Scientist: The target is RecX from Eubacteriales, a regulator of the recombination protein RecA, and the binder is an antibody Fv.

Target sequence: MSRLTGNETTEELEKKAKQQAMVLLQRMDRTEAELRQKLKEKGYPIQAEDCAVNYVKAYHYIDDERYARHYIERNQKKKGRRLIQIELEKKGIDPLIINKCMDITEDTEWNAVVELLEKKTKGRLPQNEKEEQRLYAYCIRRGFPFGVVKSAMQHWNETVEIRQENV

Starting Fv: VH: EVQLVESGGGLVQPGGSLRLSCAASGFNIRYYYIHWVRQAPGKGLEWVASIWPYFKLTYYADSVKGRFTISADTSKNTAYLQMNSLRAEDTAVYYCARDNDEDLMGMAYWGQGTLVTVSS VL: DIQMTQSPSSLSASVGDRVTITCRASQSFDIDAAWYQQKPGKAPKLLIYSGSTLYSGVPSRFSGSRSGTDFTLTISSLQPEDFATYYCQQDEDIPATFGQGTKVEIK

A model of the two together, with the target as the first chain:
């Protein structure tokens, strides 16, 4: 996309901003805030930015709710809802939209924690209370609620103990 | 541009108190871990405390637990380290740092540091 | 707290040398590490995070690797601007403990 020369009329700025927005969206889905930031970095004034954003919203080329739903779906097996919430807010999505989309179940998170523990430990039990506390902290830092982590860790510990008894 | 600026360092007597500030710009501290890391003169880096303001989660090194309190005021985009019962071994340059956007624990952005001297 | 044992404590090398610094974590589970460079009077700079990922703007002569709880920073061809102190840090868990540091001196 051509750089701005500094001599553009308002109408030319609006047209170039729409073209730039479409180029940015051809590569990937983006949030409204992301698109606004990229147009601002390219030097478009707020009037042209608004014009381009309103255009792509009207045609559903961007949609923060769609973005949030896809993001949650792609990440819910790797990250807890607390971390996903933060990441979507960092991307500039309205918390009301995020709350509407946040449909992650406790069972989904519980299973994700069990898988995370297996990968982190390679199937070995913690040797002492400090190692166990570090595993709790690691899971909390990945965004999982404490109650889910506690339950999943208890189950995972029992599962590993049974494996070791049956070897 | 992401920036962190520490302030509040100075000379204090053993047993005294001091409050450090870490003023952030170019990002919202609400969504990031903010860390305090100190370095005694001629010594290595020592992690002190961390806060995740969004969830109000705080963590402390054993050497400062019960004496130091990390906090954040998101309306001022500023983190704080309240240091009480200061000891000579707390003498150091204190840095604040922010995590990496792509990974939560790498400290990608650092302030210039503020010197705290604990001496009678 | 996880202890990060870094070695050597110092080394001297010539421009063009391959330099290797190692770090070992005290816990039995695999962790990731970050590596930092610090020059006198300056704040540290992030070089490597998540064990082996090069931070944006860091020269490609820096690389990181891991094997379980052992971590290595390699400078493939040492440059004059690389004299500094280097720190490892476990970057997956809190507390975010650092190694003791390695001072690299250019001959």
């Amino acid at each position: 996309m051509s750089r701005l020369t500094g001599n553009e009329t308002t109408e030319e700025l609006e047209k170039k901003a729409k073209q730039q927005a479409m180029v940015l969206l051809q590569r990937m889905d983006r949030t409204e805030a992301e698109l606004r930031q990229k147009l601002k970095e390219k030097g478009y004034p707020i009037q042209a930015e608004d014009c381009a954003v309103n255009y792509v919203k009207a045609y559903h080329y961007i949609d923060d709710e769609r973005y949030a739903r896809h993001y949650i779906e792609r990440n819910q097996k790797k990250k807890g809802r607390r971390l996903i919430q933060i990441e979507l807010e960092k991307k500039g999505i309205d918390p009301l939209i995020i709350n509407k989309c946040m449909d992650i179940t406790e069972d989904t998170e519980w299973n994700a924690v069990v898988e995370l523990l297996e990968k982190k430990t390679k199937g070995r039990l913690p040797q002492n209370e400090k190692e166990e506390q570090r595993l709790y902290a690691y899971c909390i830092r990945r965004g999982f609620p404490f109650g889910v982590v506690k339950s999943a860790m208890q189950h995972w510990n029992e599962t590993v103990e049974i494996r070791q008894e049956n070897v | 541009e992401v920036q962190l600026v520490e302030s509040g360092g100075g000379l204090v007597q053993p047993g005294g108190s001091l409050r450090l500030s870490c003023a952030a710009s170019g990002f919202n501290i609400r969504y990031y871990y903010i860390h305090w890391v100190r370095q005694a003169p001629g010594k290595g880096l020592e992690w002190v405390a961390s806060i995740w303001p969004y969830f109000k989660l705080t963590y402390y090194a054993d050497s400062v637990k019960g004496r130091f309190t990390i906090s954040a005021d998101t309306s001022k985009n500023t983190a704080y380290l309240q240091m009480n019962s200061l000891r000579a071994e707390d003498t150091a340059v204190y840095y604040c740092a922010r995590d990496n956007d792509e990974d939560l624990m790498g400290m990608a952005y650092w302030g210039q540091g503020t010197l705290v001297t604990v001496s009678s | 707290d996880i202890q990060m044992t870094q070695s050597p404590s110092s080394l001297s090398a010539s421009v063009g040398d391959r330099v290797t610094i190692t770090c070992r974590a005290s816990q039995s589970f695999d962790i990731d590490a970050a590596w930092y460079q610090q020059k006198p009077g300056k704040a540290p700079k992030l070089l490597i995070y998540s064990g082996s990922t090069l931070y944006s703007g860091v020269p490609s002569r820096f690389s990181g690797s891991r094997s379980g709880t052992d971590f290595t920073l390699t400078i493939s061809s040492l440059q004059p601007e690389d004299f500094a102190t280097y720190y490892c840090q476990q970057d997956e868990d809190i507390p975010a403990t650092f190694g003791q540091g390695t001072k690299v001196e250019i001959k």

What is the site like?

Colleague: It is mostly helical and rich in positive charge. Numbering runs sequentially along each chain; I mark binder residues VH or VL, and unmarked residues are the target's. VH covers Leu83, Ile86, Glu89 and Lys90, VL lies against Lys120, Leu135 and Tyr138, and both reach Arg141. All structures and binding changes here are computed predictions, not laboratory measurements.

Scientist: Each step is compared with the parent, the best design so far. What does VH F55L + VL E92D do?

Colleague: The modelled interaction gets stronger, making this the parent. In CDR-H2, VH Leu55 packs against Arg82 and Ile86 as phenylalanine did. In CDR-L3, the shorter VL Asp92 only grazes Lys120, Tyr138 and Arg141, to which glutamate bonded. VH Leu57 gains contact with Ile140, but neither substitution can be credited alone.

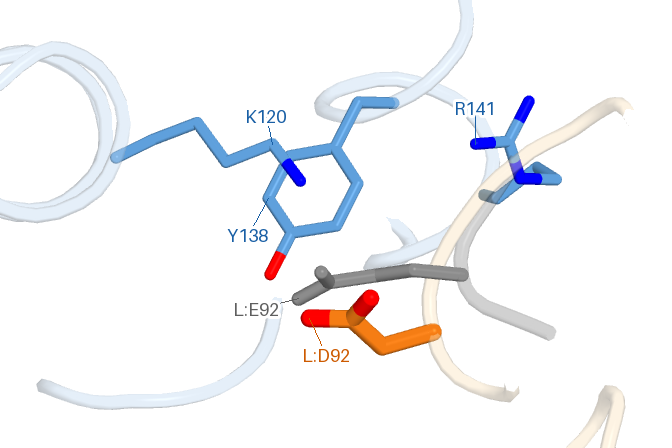
VL E92D beside Lys120, Tyr138 and Arg141, with the old side chain gray, the new one orange and target residues blue. Only one of the repeated predictions is pictured each time, with dashes for its possible hydrogen bonds; the text goes by what most predictions agree on, which may be fewer bonds.

Scientist: And VH R30H + VL D92E?

Colleague: Predicted binding is weaker, so the parent stays. VL Glu92 recovers its Lys120 salt bridge and hydrogen bonds to Tyr138 and Arg141, while VH position 30 has no steady contact with either side chain. The contacts don't explain the decline.

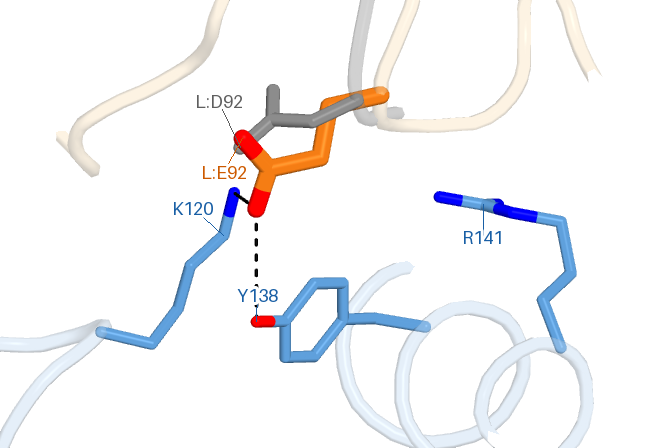
VL D92E with Lys120, Tyr138 and Arg141.

Scientist: What about VH Y31S + VH L55I?

Colleague: The pair is predicted to impair binding and is dropped. In CDR-H1, VH Tyr31 spanned Ile86, Glu89 and Lys90; serine reaches only Lys90. VH Ile55 loses Ile86, and VH Tyr54 releases Glu89. Thinner coverage of this helix may outweigh the packing gained elsewhere.

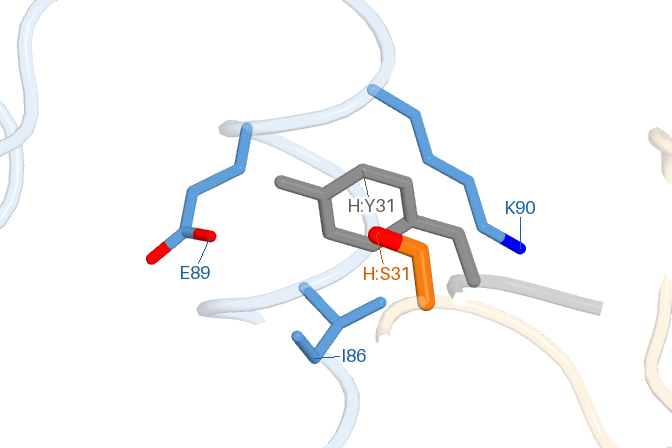
VH Y31S with Ile86, Glu89 and Lys90.

Scientist: Does VL Y55H matter?

Colleague: Predicted binding is about the same, and the parent stands. Neither side chain at this CDR-L2 position steadily touches the target.

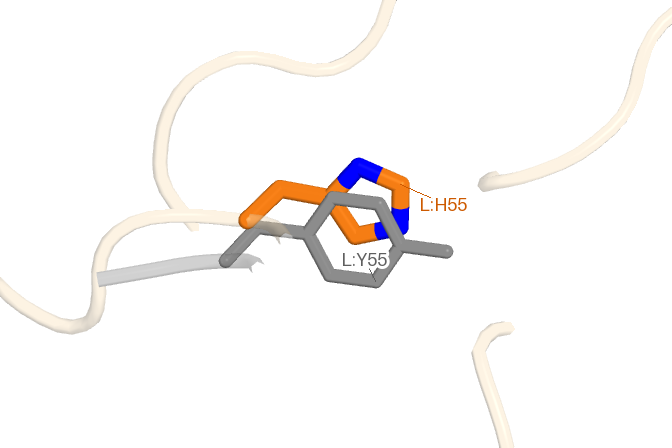
VL Y55H, with no target residue near enough to draw.

Scientist: How does VH Y54F + VL D92E fare?

Colleague: The modelled interaction gets much weaker, and the pair is discarded. VH Tyr54 packed on Ile86 and hydrogen-bonded to Glu89, and phenylalanine lacks the hydroxyl for that bond. However, the model can't place this Fv reliably, so its contacts are unknown and either substitution could contribute.

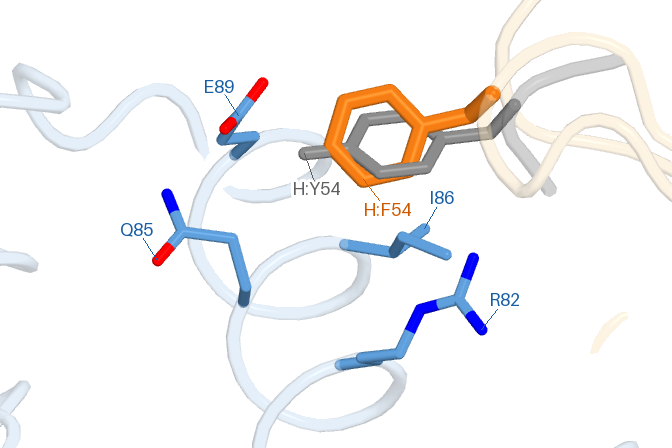
VH Y54F with Arg82, Gln85, Ile86 and Glu89.

Scientist: What happens with VL G51S + VL D93F?

Colleague: They are predicted to improve binding, and both carry forward. VL Asp93 formed salt bridges with Lys120 and Arg141; phenylalanine instead packs against Lys120, Arg134, Leu135 and Tyr138. Lysine and arginine have long hydrocarbon stems, so even this charged patch can suit a ring. That seems the likelier cause, since VL position 51 makes no steady contact, but neither substitution is tested alone.

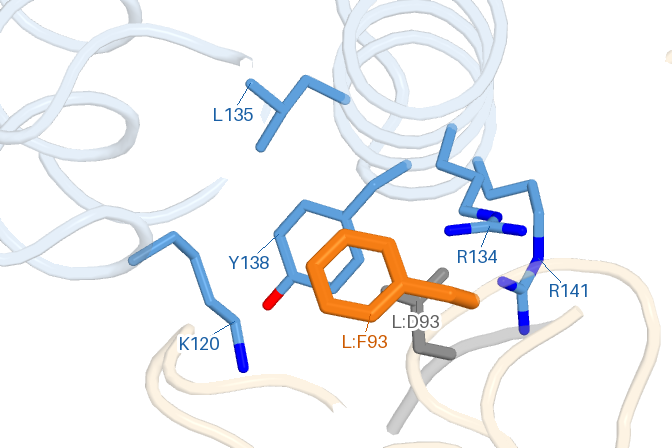
VL D93F with Lys120, Arg134, Leu135, Tyr138 and Arg141.

Scientist: And VL S28Y, in CDR-L1?

Colleague: It leaves predicted binding essentially unchanged and isn't kept. Serine's hydrogen bond to Arg124 gives way to ring packing there. VL Phe29 loses Arg124 while VL Asp1 gains a salt bridge with Lys130, apparently an even trade.

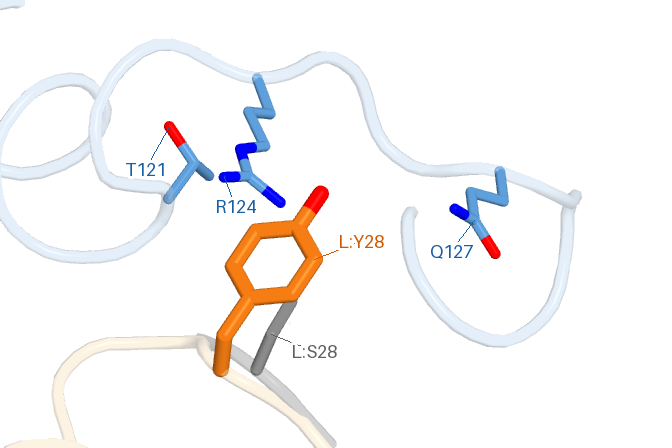
VL S28Y with Thr121, Arg124 and Gln127.

Scientist: What of VH Y54F + VL I94M?

Colleague: Predicted binding is weaker, so the parent remains. VH Phe54 keeps Ile86 but loses Glu89, and VL Met94 merely brushes Arg141, which isoleucine packed against. Both steps containing Y54F decline, which suggests the hydroxyl is useful without isolating its effect.

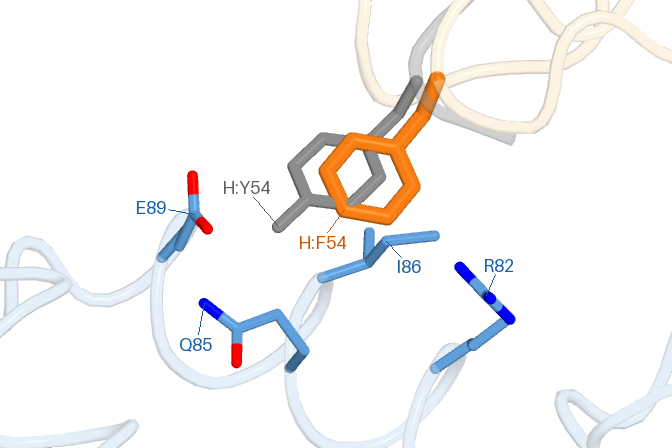
VH Y54F with Arg82, Gln85, Ile86 and Glu89.

Scientist: How about VH Y31H + VH W52L?

Colleague: The modelled interaction holds level, and neither is adopted. VH His31 preserves the Glu89 hydrogen bond and the packing on Ile86 and Lys90. VH Leu52 gives up most of tryptophan's contact with Leu83 and Ile86. New contacts, including a salt bridge from VL Asp92 to Arg142, may compensate.

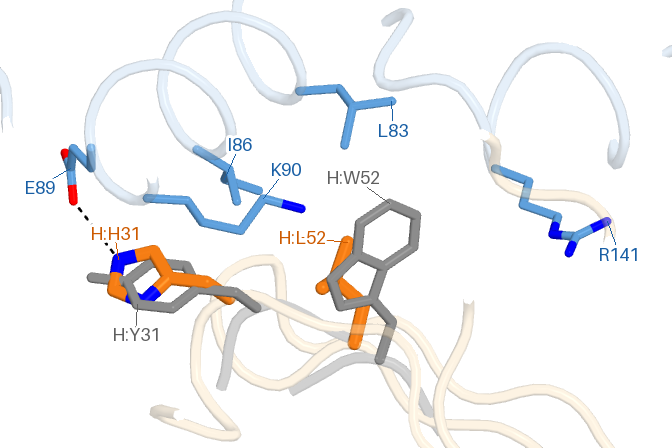
VH Y31H + VH W52L with Leu83, Ile86, Glu89, Lys90 and Arg141.

Scientist: What does VH Y33E do?

Colleague: Predicted binding is stronger, and this becomes the parent. The CDR-H1 tyrosine packed against Arg141, whereas glutamate forms a salt bridge with it, and VH Tyr59 gains packing on Ala137. This lone substitution earns the credit, probably by complementing the arginine's charge.

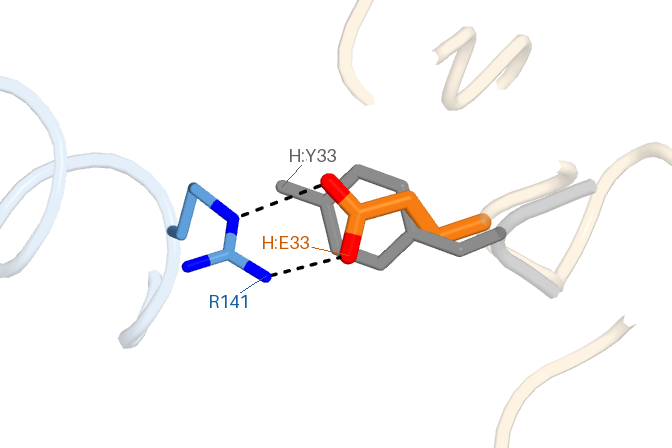
VH Y33E with Arg141.

Scientist: And VL Y55H on this parent?

Colleague: Again predicted binding hardly moves, so tyrosine stays. The position still has no steady partner on the target.

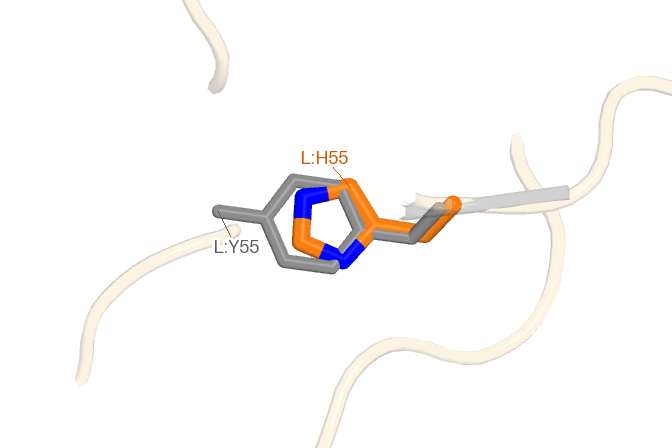
VL Y55H, with no target residue within drawing range.

Scientist: What comes of VL S28H + VL D92T?

Colleague: Predicted binding is comparable, and the parent is retained. VL His28 swaps the Arg124 hydrogen bond for packing. In this parent VL Asp92 forms a salt bridge with Lys120; threonine loses that and a backbone hydrogen bond with Arg141, but packs on Lys120 and Tyr138. A new hydrogen bond from VL Gln27 to Glu131 may offset the losses.

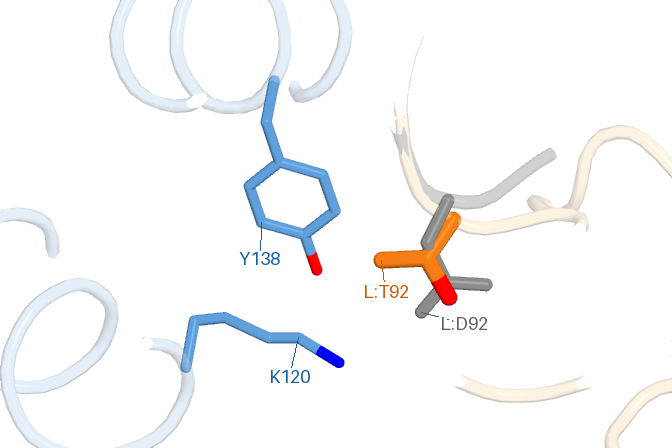
VL D92T with Lys120 and Tyr138.

Scientist: And VH Y31L?

Colleague: The modelled interaction is about as strong, so tyrosine is kept. Leucine still covers Ile86, Glu89 and Lys90, although both it and VH Tyr54 lack hydrogen bonds to Glu89. Those bonds look dispensable here, and packing may matter more.

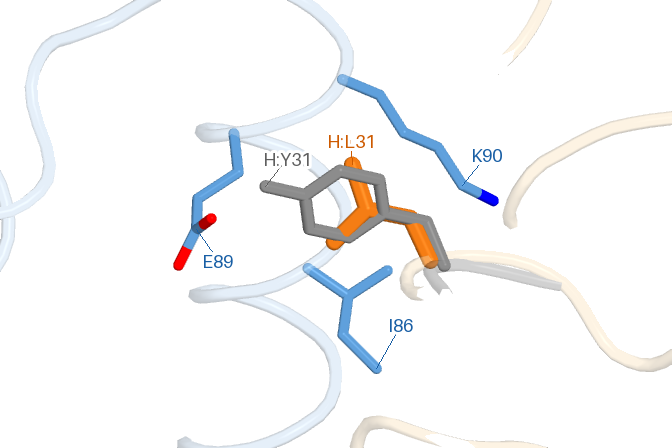
VH Y31L with Ile86, Glu89 and Lys90.

Scientist: What about VL S28G?

Colleague: There is no appreciable change in predicted binding, and serine remains. Glycine loses the Arg124 hydrogen bond and only skims that residue and Lys122. With tyrosine and histidine also tolerated, this side chain seems to contribute little.

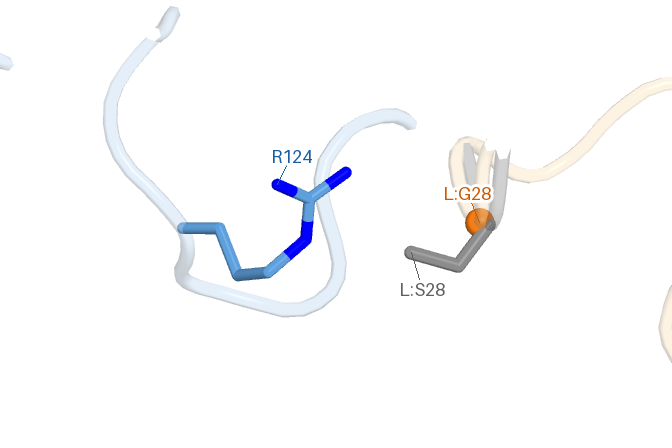
VL S28G with Arg124.

Scientist: How does VH Y31R + VL D30K turn out?

Colleague: The modelled interaction gets weaker, so neither is kept. VH Arg31 forms a salt bridge with Glu89, but VH Tyr54 loses Glu89 and VH Trp52 loses Ile86. VL Lys30 retains aspartate's packing and backbone hydrogen bonds with Lys120, yet brings positive charge beside it. Repulsion or disturbed packing could be responsible.

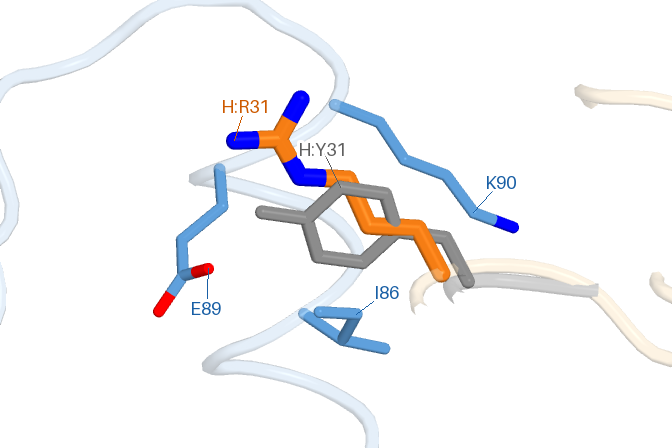
VH Y31R with Ile86, Glu89 and Lys90.

Scientist: And VH L55F?

Colleague: Restoring phenylalanine is predicted to impair binding, so leucine stays. The ring adds Leu83 to the packing on Arg82 and Ile86, but a backbone hydrogen bond with Arg82 disappears. VH Tyr54 also loses packing on Glu89, and VH Tyr59 on Ala137. The larger side chain may displace its loop.

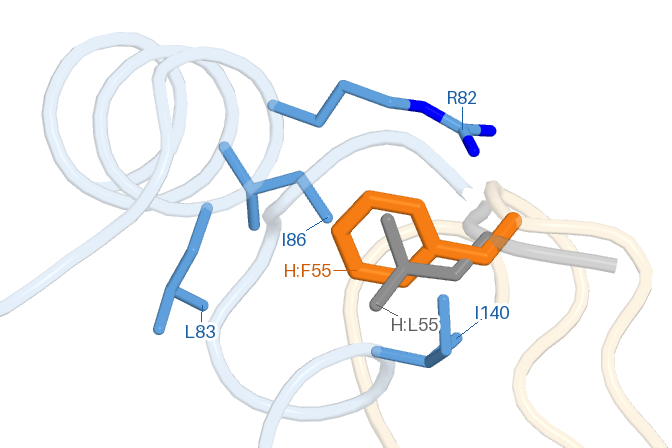
VH L55F with Arg82, Leu83, Ile86 and Ile140.

Scientist: Which design is best overall?

Colleague: The one carrying VH Y33E + VH F55L + VL G51S + VL E92D + VL D93F. Its predicted binding is far stronger than the starting Fv's, and its interface is modelled with confidence.

Its sequence is: VH: EVQLVESGGGLVQPGGSLRLSCAASGFNIRYYEIHWVRQAPGKGLEWVASIWPYLKLTYYADSVKGRFTISADTSKNTAYLQMNSLRAEDTAVYYCARDNDEDLMGMAYWGQGTLVTVSS VL: DIQMTQSPSSLSASVGDRVTITCRASQSFDIDAAWYQQKPGKAPKLLIYSSSTLYSGVPSRFSGSRSGTDFTLTISSLQPEDFATYYCQQDDFIPATFGQGTKVEIK

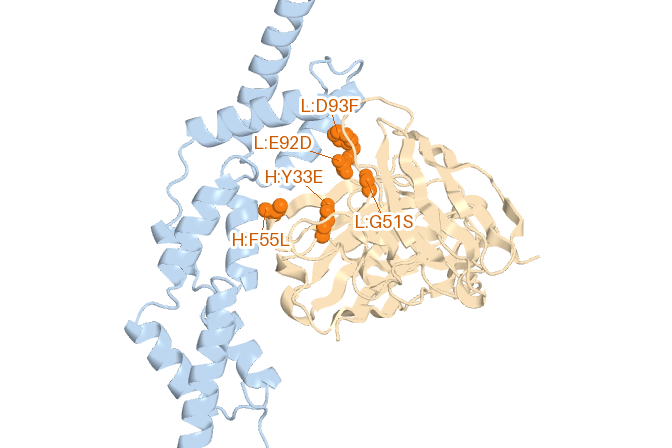
The final complex, with the target pale blue, the binder pale orange and side chains that differ from the start as orange spheres.

Scientist: So what does this target want from a binder?

Colleague: The predictions favor an acid at VH position 33 facing Arg141, and leucine at VH position 55 against Arg82 and Ile86. They also appear to favor phenylalanine at VL position 93, against Arg134, Leu135 and Tyr138. Around Ile86, Glu89 and Lys90, they suggest keeping VH Tyr54 and a sizeable, uncharged side chain at VH position 31. Aspartate or threonine suits VL position 92, while VL positions 28 and 55 are permissive.

The clearest thing to avoid is phenylalanine at VH position 55. More tentatively, because they appear only in pairs, the predictions disfavor serine or arginine at VH position 31, phenylalanine at VH position 54, lysine at VL position 30, glutamate at VL position 92 and methionine at VL position 94.